# Interface edits in a minibinder against a bacterial PepSY domain-containing protein

Target, a bacterial PepSY domain-containing protein: MKVNLRTGSRLALMLLAICASASARDLGQDEALHLRQKGIIAPLEHLLGPALARYPGARLLDAELEEHKDRPVRYIYEIELLTVDGVVRELELDANTGELLKDKEDD

Starting minibinder: QKKIALSPSERAFLKVMQAAQLGKTKEEKESLFKAALPKAAKEFGLSDDEIQFYKNFFYQYILAEDNQ

Co-folded model of the target and the binder:
Amino acid sequence: MKVNLRTGSRLALMLLAICASASARDLGQDEALHLRQKGIIAPLEHLLGPALARYPGARLLDAELEEHKDRPVRYIYEIELLTVDGVVRELELDANTGELLKDKEDD
Amino acid sequence: QKKIALSPSERAFLKVMQAAQLGKTKEEKESLFKAALPKAAKEFGLSDDEIQFYKNFFYQYILAEDNQ
Repeated sequence: MKVNLRTGSRLALMLLAICASASARDLGQDEALHLRQKGIIAPLEHLLGPALARYPGARLLDAELEEHKDRPVRYIYEIELLTVDGVVRELELDANTGELLKDKEDD
Repeated sequence: QKKIALSPSERAFLKVMQAAQLGKTKEEKESLFKAALPKAAKEFGLSDDEIQFYKNFFYQYILAEDNQ
């Protein structure tokens, strides 16, 4: 005799998940804004133009902000571009100045 | 190494430019940009200065890339 317990216990969890998602998103977004307000990083959109101009016609695939406590440049924007030749480039920009630190083909 | 979430304004900017880049021609890119910008402006509360920055960026870096 098998007891089926799957169908009756799903009612209340949706409300909690919605609240938790909103809270987590707000916390992450506050850190980048705080760094920008202190002048530690510049807004991504202010630095992105020269990166795009480096590869005319490239599509912006992704952008991420990273902290690297062990490096001379602590905050870096990592940018992924799809070039017109179909190559994915990974660029690293100094998040304060926009200086190009690395440009490599992404595997 | 630690990934830090982009701010809402940075994510809004990327979303508008990525949407415009789905266009295959300059005309399509401009049409997509003109559709996406007002929606982002409303959703994220963009100021007039921010809207002008989006326009300048699009024409300078997104659309100009197709001038061969």

Binding was never measured; all structures and outcomes below are computational predictions.

## Binder helices 1 and 3 and the flanking loops

Step 1 combined R11->S and F13->T, and ranked far below the starting binder, which remained the working design. In helix 1, F13 had packed against target E45 and L48, whereas threonine only hydrogen-bonded to E45. Binder F57 also lost contact with target G49 and L52. Since R11 had merely grazed target Q29, losing the aromatic ring was the likelier cause, though it was not isolated.

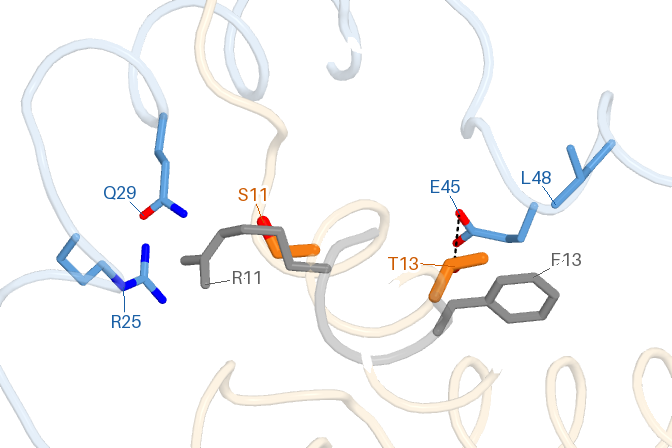
F13->T and R11->S near target Q29, E45 and L48, with old side chains in gray, new ones in orange and target residues in blue. Throughout, dashed lines are the polar contacts of just the one model drawn; the text follows the consensus of the predictions, so the two can differ.

In step 2, L6->M with Y61->N was strongly disfavored. Methionine in the N-terminal loop settled against target L44, A63, E64 and Y77, a surface leucine had hardly reached. In helix 3, however, the shorter asparagine gave up tyrosine's packing against target G49 and A53. Either edit could have been responsible.

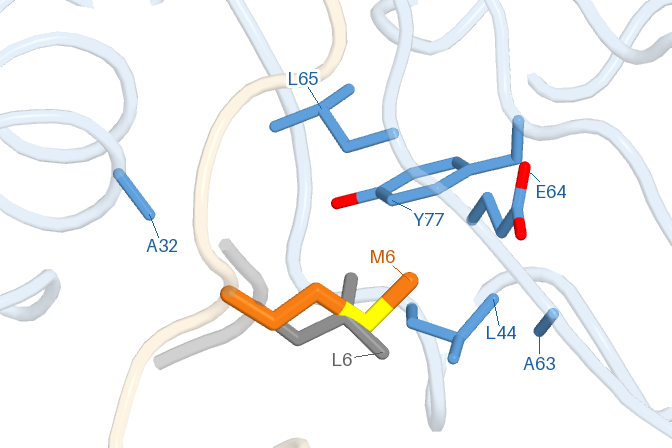
L6->M beside target L44, A63, E64 and Y77.

The step 3 pair, I4->R and F57->H, ranked lower. Arginine kept the loop's backbone hydrogen bond to target L65 and formed salt bridges with E31 and E67, but lost isoleucine's packing against target A32 and Y75. Histidine made no stable contact where phenylalanine had covered target L48, G49 and L52. The new charge pairs apparently did not compensate for the lost nonpolar contact.

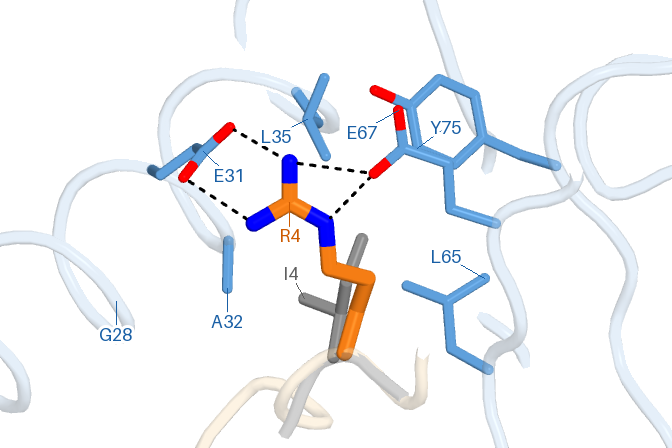
I4->R among target E31, A32, L65, E67 and Y75.

Step 4 introduced E10->W and F57->Y, and ranked far lower. Binder E10 had hydrogen-bonded to target Y77 and the L44 backbone, while F57 had rested on the target helix bearing G49. The variant could not be placed reliably, so its contacts offered no explanation.

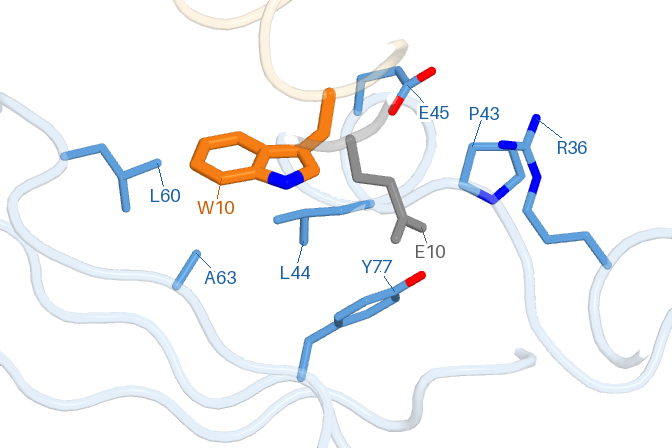
E10->W with target R36, L44, E45 and Y77.

The calculation disfavored Q21->E in step 5. This helix 1 glutamine had hydrogen-bonded to the backbone of target A58 and L60. Glutamate kept the L60 bond and bonded to target R59 through its own backbone, but lost A58 and formed no salt bridge. The site may prefer an amide, which can donate hydrogen bonds as well as accept them.

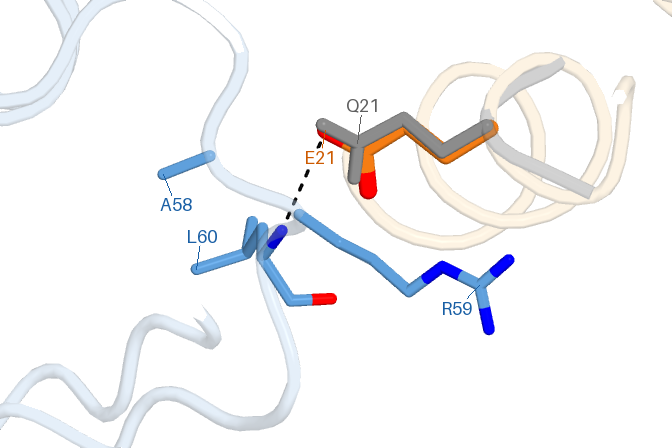
Q21->E near target A58, R59 and L60, with the old binder superimposed on the new pose.

L6->W and E65->V, in step 6, left the ranking essentially unchanged and were not kept. Tryptophan spread over target L44, A63, E64, L65 and Y77, while valine shifted the C-terminal loop's contact from target G57 to P56. Binder L14 meanwhile lost its packing against target L60 and A63, so gains and losses may have cancelled.

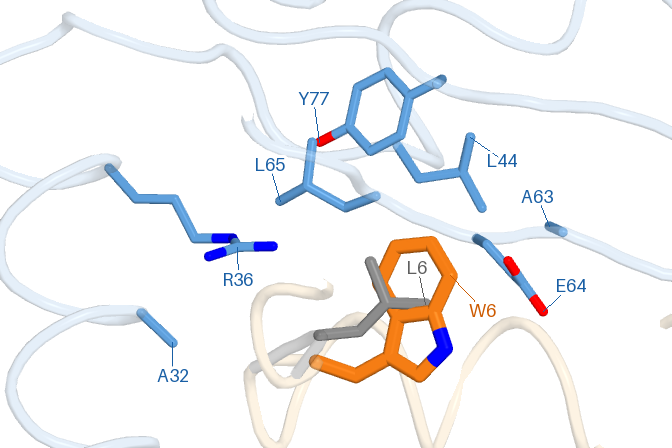
L6->W beside target L44, A63, E64, L65 and Y77.

Step 7, L14->R alone, ranked far lower. Leucine had projected from helix 1 into a hydrophobic patch formed by target L44, L60 and A63. Arginine retained only L60 of that patch and paired with target D62. The salt bridge was probably a poor exchange for a well-fitted nonpolar side chain.

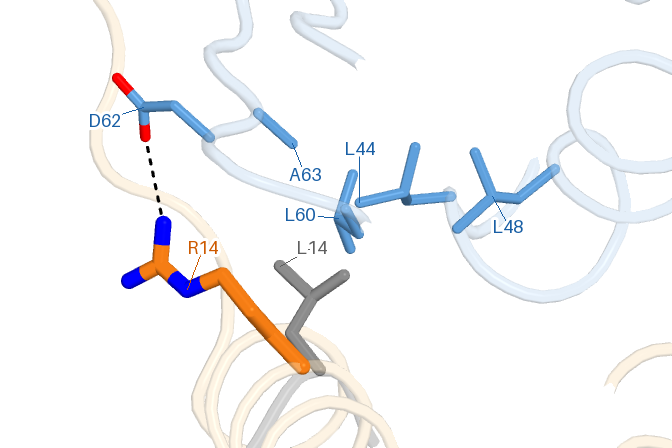
L14->R with target L44, L60, D62 and A63.

On its own in step 8, F57->Y was strongly disfavored. Tyrosine lay against target L48, G49 and L52 just as phenylalanine had, so the contacts did not explain the drop. The added hydroxyl may have been costly to accommodate on this nonpolar surface. This also meant that step 4 could not be blamed specifically on E10->W.

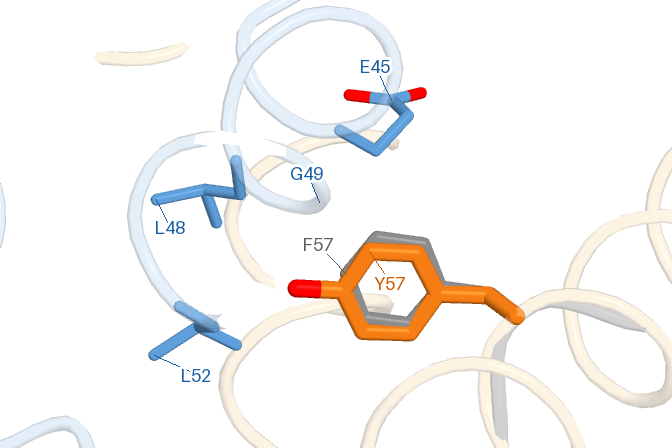
F57->Y near target L48, G49 and L52, with the old binder superimposed on the new pose.

In step 9, E10->S ranked higher and entered the working design. Glutamate had sat close to the like-charged target E45. Serine hydrogen-bonded to that residue and still touched target L44, although the bonds to Y77 and the L44 backbone disappeared. Replacing charge repulsion with a small hydrogen-bond donor plausibly accounted for the gain.

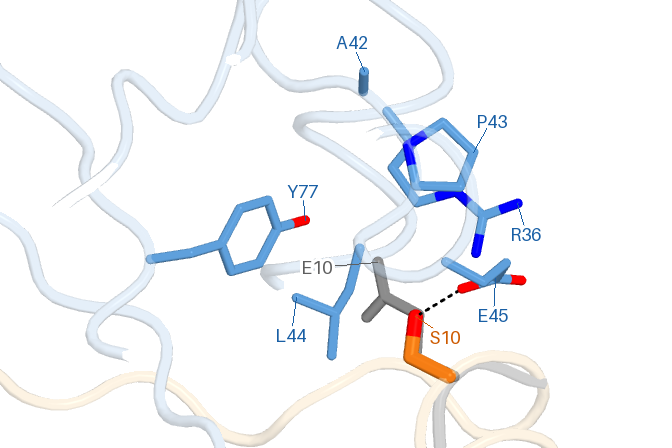
E10->S beside target L44, E45 and Y77.

## The target's strands and the helix around G49

Step 10 paired K2->M with E65->Q; the calculation favored them, and both were carried forward. Methionine lost lysine's salt bridge to target E31 but preserved the backbone pairing with target E67. Binder E65 had by then lacked a stable contact, whereas glutamine met target A53 and P56 and made a backbone hydrogen bond with G57. Binder Y61 also regained target A53. The contacts pointed toward the C-terminal edit, but neither was tested alone.

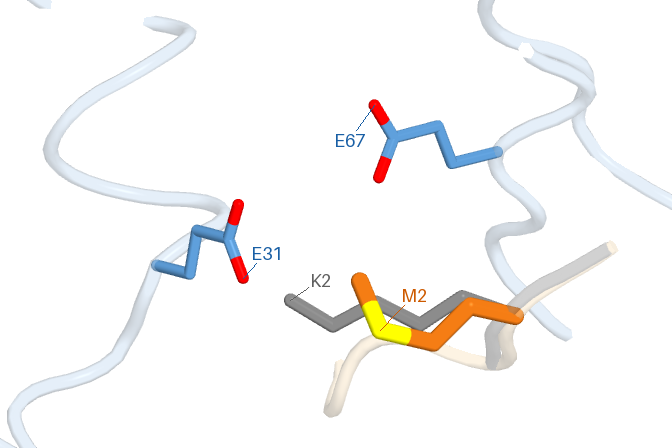
K2->M near target E31 and E67.

With Q18->K and Y54->F, step 11 ranked higher and became the working design. Lysine in helix 1 kept glutamine's hydrogen bond to the target L61 backbone and added a salt bridge to neighbouring D62. In helix 3, phenylalanine packed against target E45, where tyrosine had made no lasting contact. Either addition, or both, could have helped.

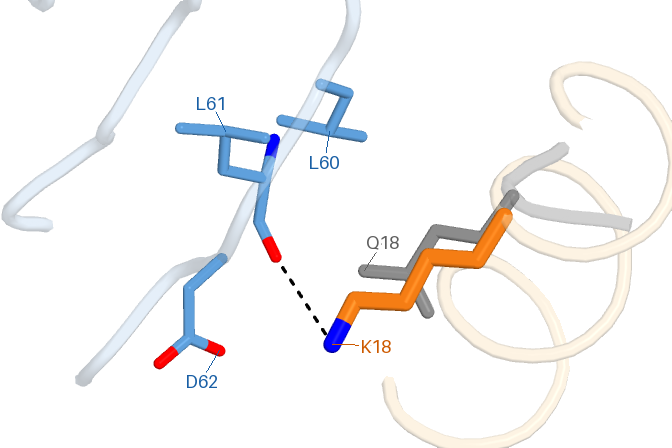
Q18->K with target L60, L61 and D62.

Step 12, A5->S with Y61->N, ranked about level and was not adopted. Serine loosened the N-terminal loop's contact with target Q29, and asparagine only brushed target G49 and L52, where tyrosine had packed. These contacts seemed dispensable here, suggesting that the drop in step 2 depended on L6->M or on the earlier sequence background.

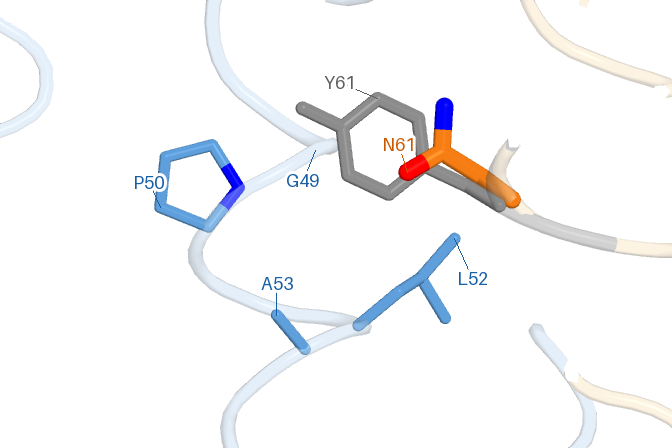
Y61->N near target G49, L52 and A53.

## The surface around target E45 and the binder's terminal loops

S10->E and Q65->E restored two starting residues in step 13 and were disfavored. Binder E10 gained a salt bridge to target R36 and a hydrogen bond to Y77, but again approached target E45. Binder E65 lost the backbone bond to target G57. The result was consistent with repulsion at position 10, although the edits were not separated.

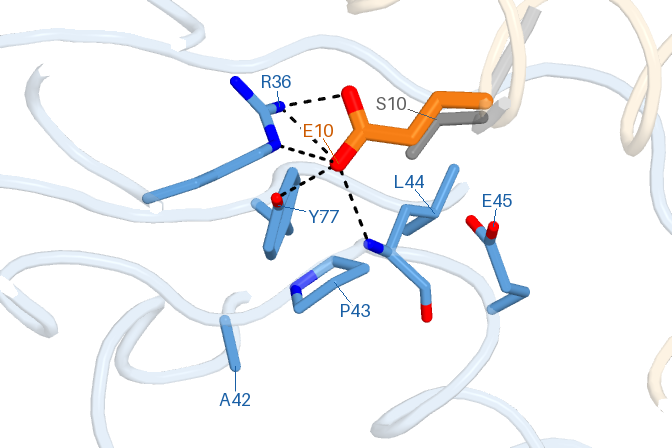
S10->E among target R36, L44, E45 and Y77.

The calculation was indifferent to M2->H in step 14, and methionine stayed. Both residues made the same backbone hydrogen bond with target E67, an interaction that presumably asked little of the side chain.

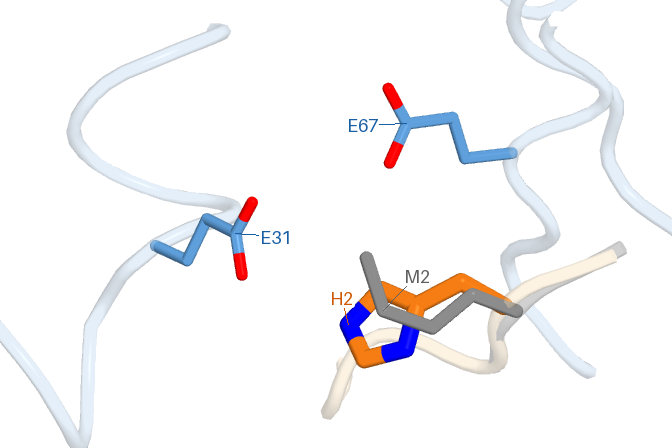
M2->H near target E31 and E67.

F54->W ranked lower in step 15. Tryptophan scarcely reached target E45, against which phenylalanine had packed. Hydrogen bonds from binder S9 to target E45 and from binder S10 to the target L44 backbone also vanished. The larger ring may have disturbed the seating of helix 1.

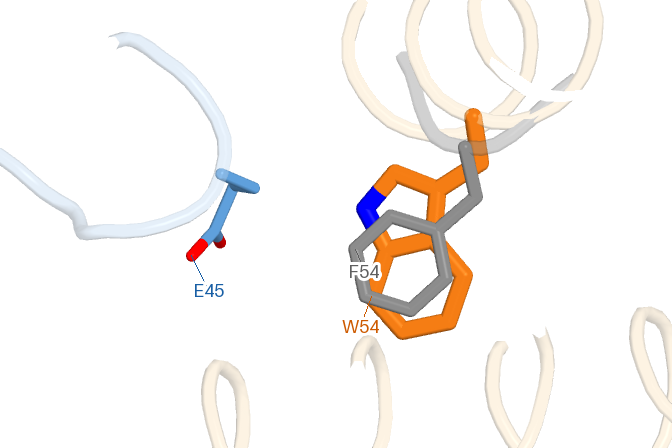
F54->W beside target E45.

Step 16 brought Q65->H and N67->V, which made no appreciable difference and were not retained. Histidine exchanged the backbone bond with target G57 for packing against A53 and P56. Valine grazed target V84, whereas asparagine had had no stable partner. The C-terminal loop appeared to tolerate alternative arrangements.

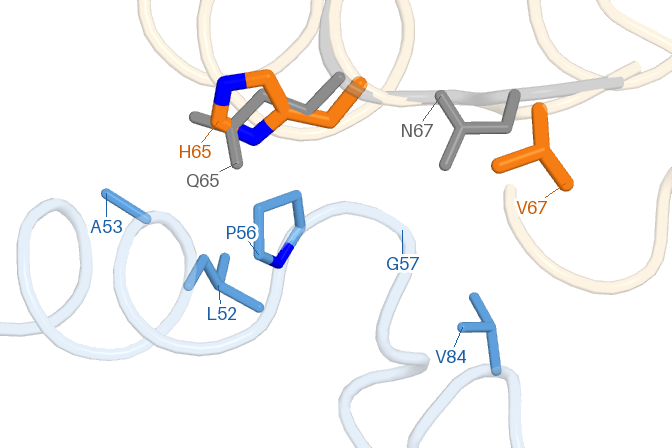
Q65->H and N67->V with target A53, P56, G57 and V84.

In step 17, K3->I with S10->Q ranked far lower. Isoleucine lost lysine's salt bridge and packing with target E64. Glutamine still touched target L44 but lacked serine's hydrogen bonds to E45 and the L44 backbone, and binder L6 and S7 also lost packing. Neutrality alone may not have sufficed at position 10, though the missing salt bridge could equally have mattered.

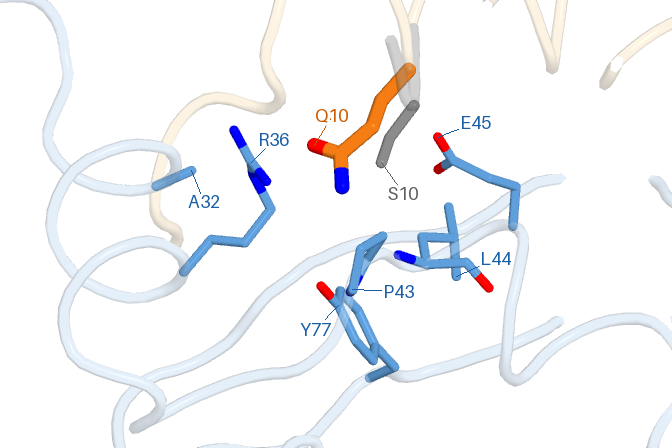
S10->Q among target R36, L44, E45 and Y77.

M2->R and K3->H, in step 18, ranked on a par with the working design, which was left unchanged. Arginine added salt bridges to target E31 and E67 while keeping the backbone pairing. Histidine replaced the salt bridge to target E64 with a hydrogen bond and leaned on E66. The extra charge pairs brought no evident net benefit.

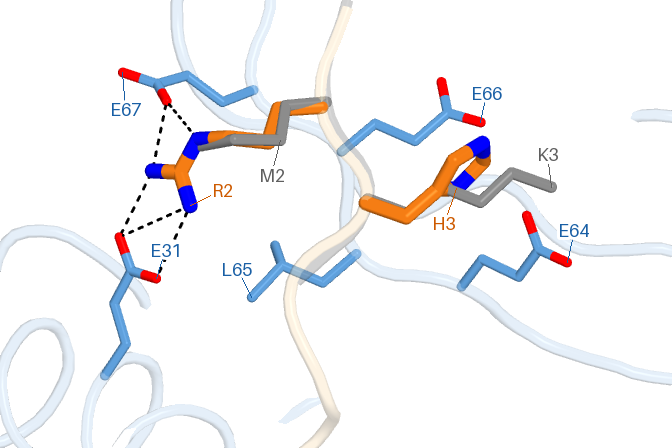
M2->R and K3->H near target E31, E64, E66 and E67.

## The complete interface

The best design came from step 11. It carried K2->M, E10->S, Q18->K, Y54->F and E65->Q, ranked far higher than the start, and had a confidently predicted interface.

Final minibinder: QMKIALSPSSRAFLKVMKAAQLGKTKEEKESLFKAALPKAAKEFGLSDDEIQFFKNFFYQYILAQDNQ

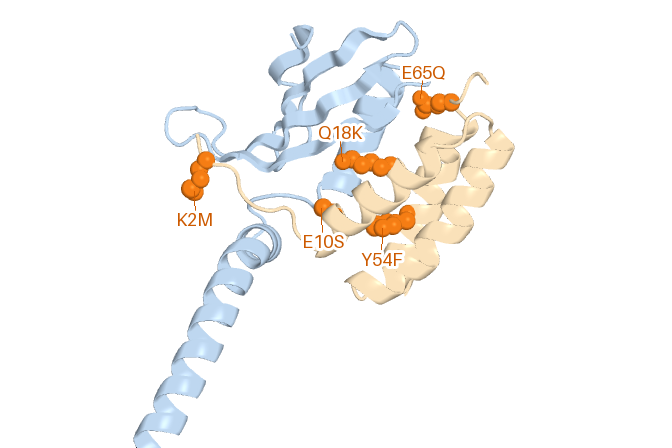
The final complex, with the target in pale blue, the binder in pale orange and side chains that differ from the start as orange spheres.

The predictions favored a nonpolar centre, with binder L14 on target L44, L60 and A63, and binder F57 on target L48, G49 and L52. Single edits supported both, and also favored phenylalanine over tryptophan at binder position 54. Binder F13, against target E45 and L48, and binder I4, against target A32, L65 and Y75, also appeared to need hydrophobic side chains, although that evidence came from paired edits.

Around this centre, the calculation favored polar groups matched to their neighbours: a small hydroxyl at binder position 10 beside target E45, and an amide at position 21 against the target backbone. Binder K3 and K18 paired with target E64 and D62, respectively, but their contributions were not isolated. Binder positions 2 and 65, which bonded through their backbones, tolerated some variation.

The predictions argued against arginine at binder position 14, tyrosine at 57, tryptophan at 54 and glutamate at 10 or 21, and against gaining a salt bridge at the expense of established hydrophobic packing.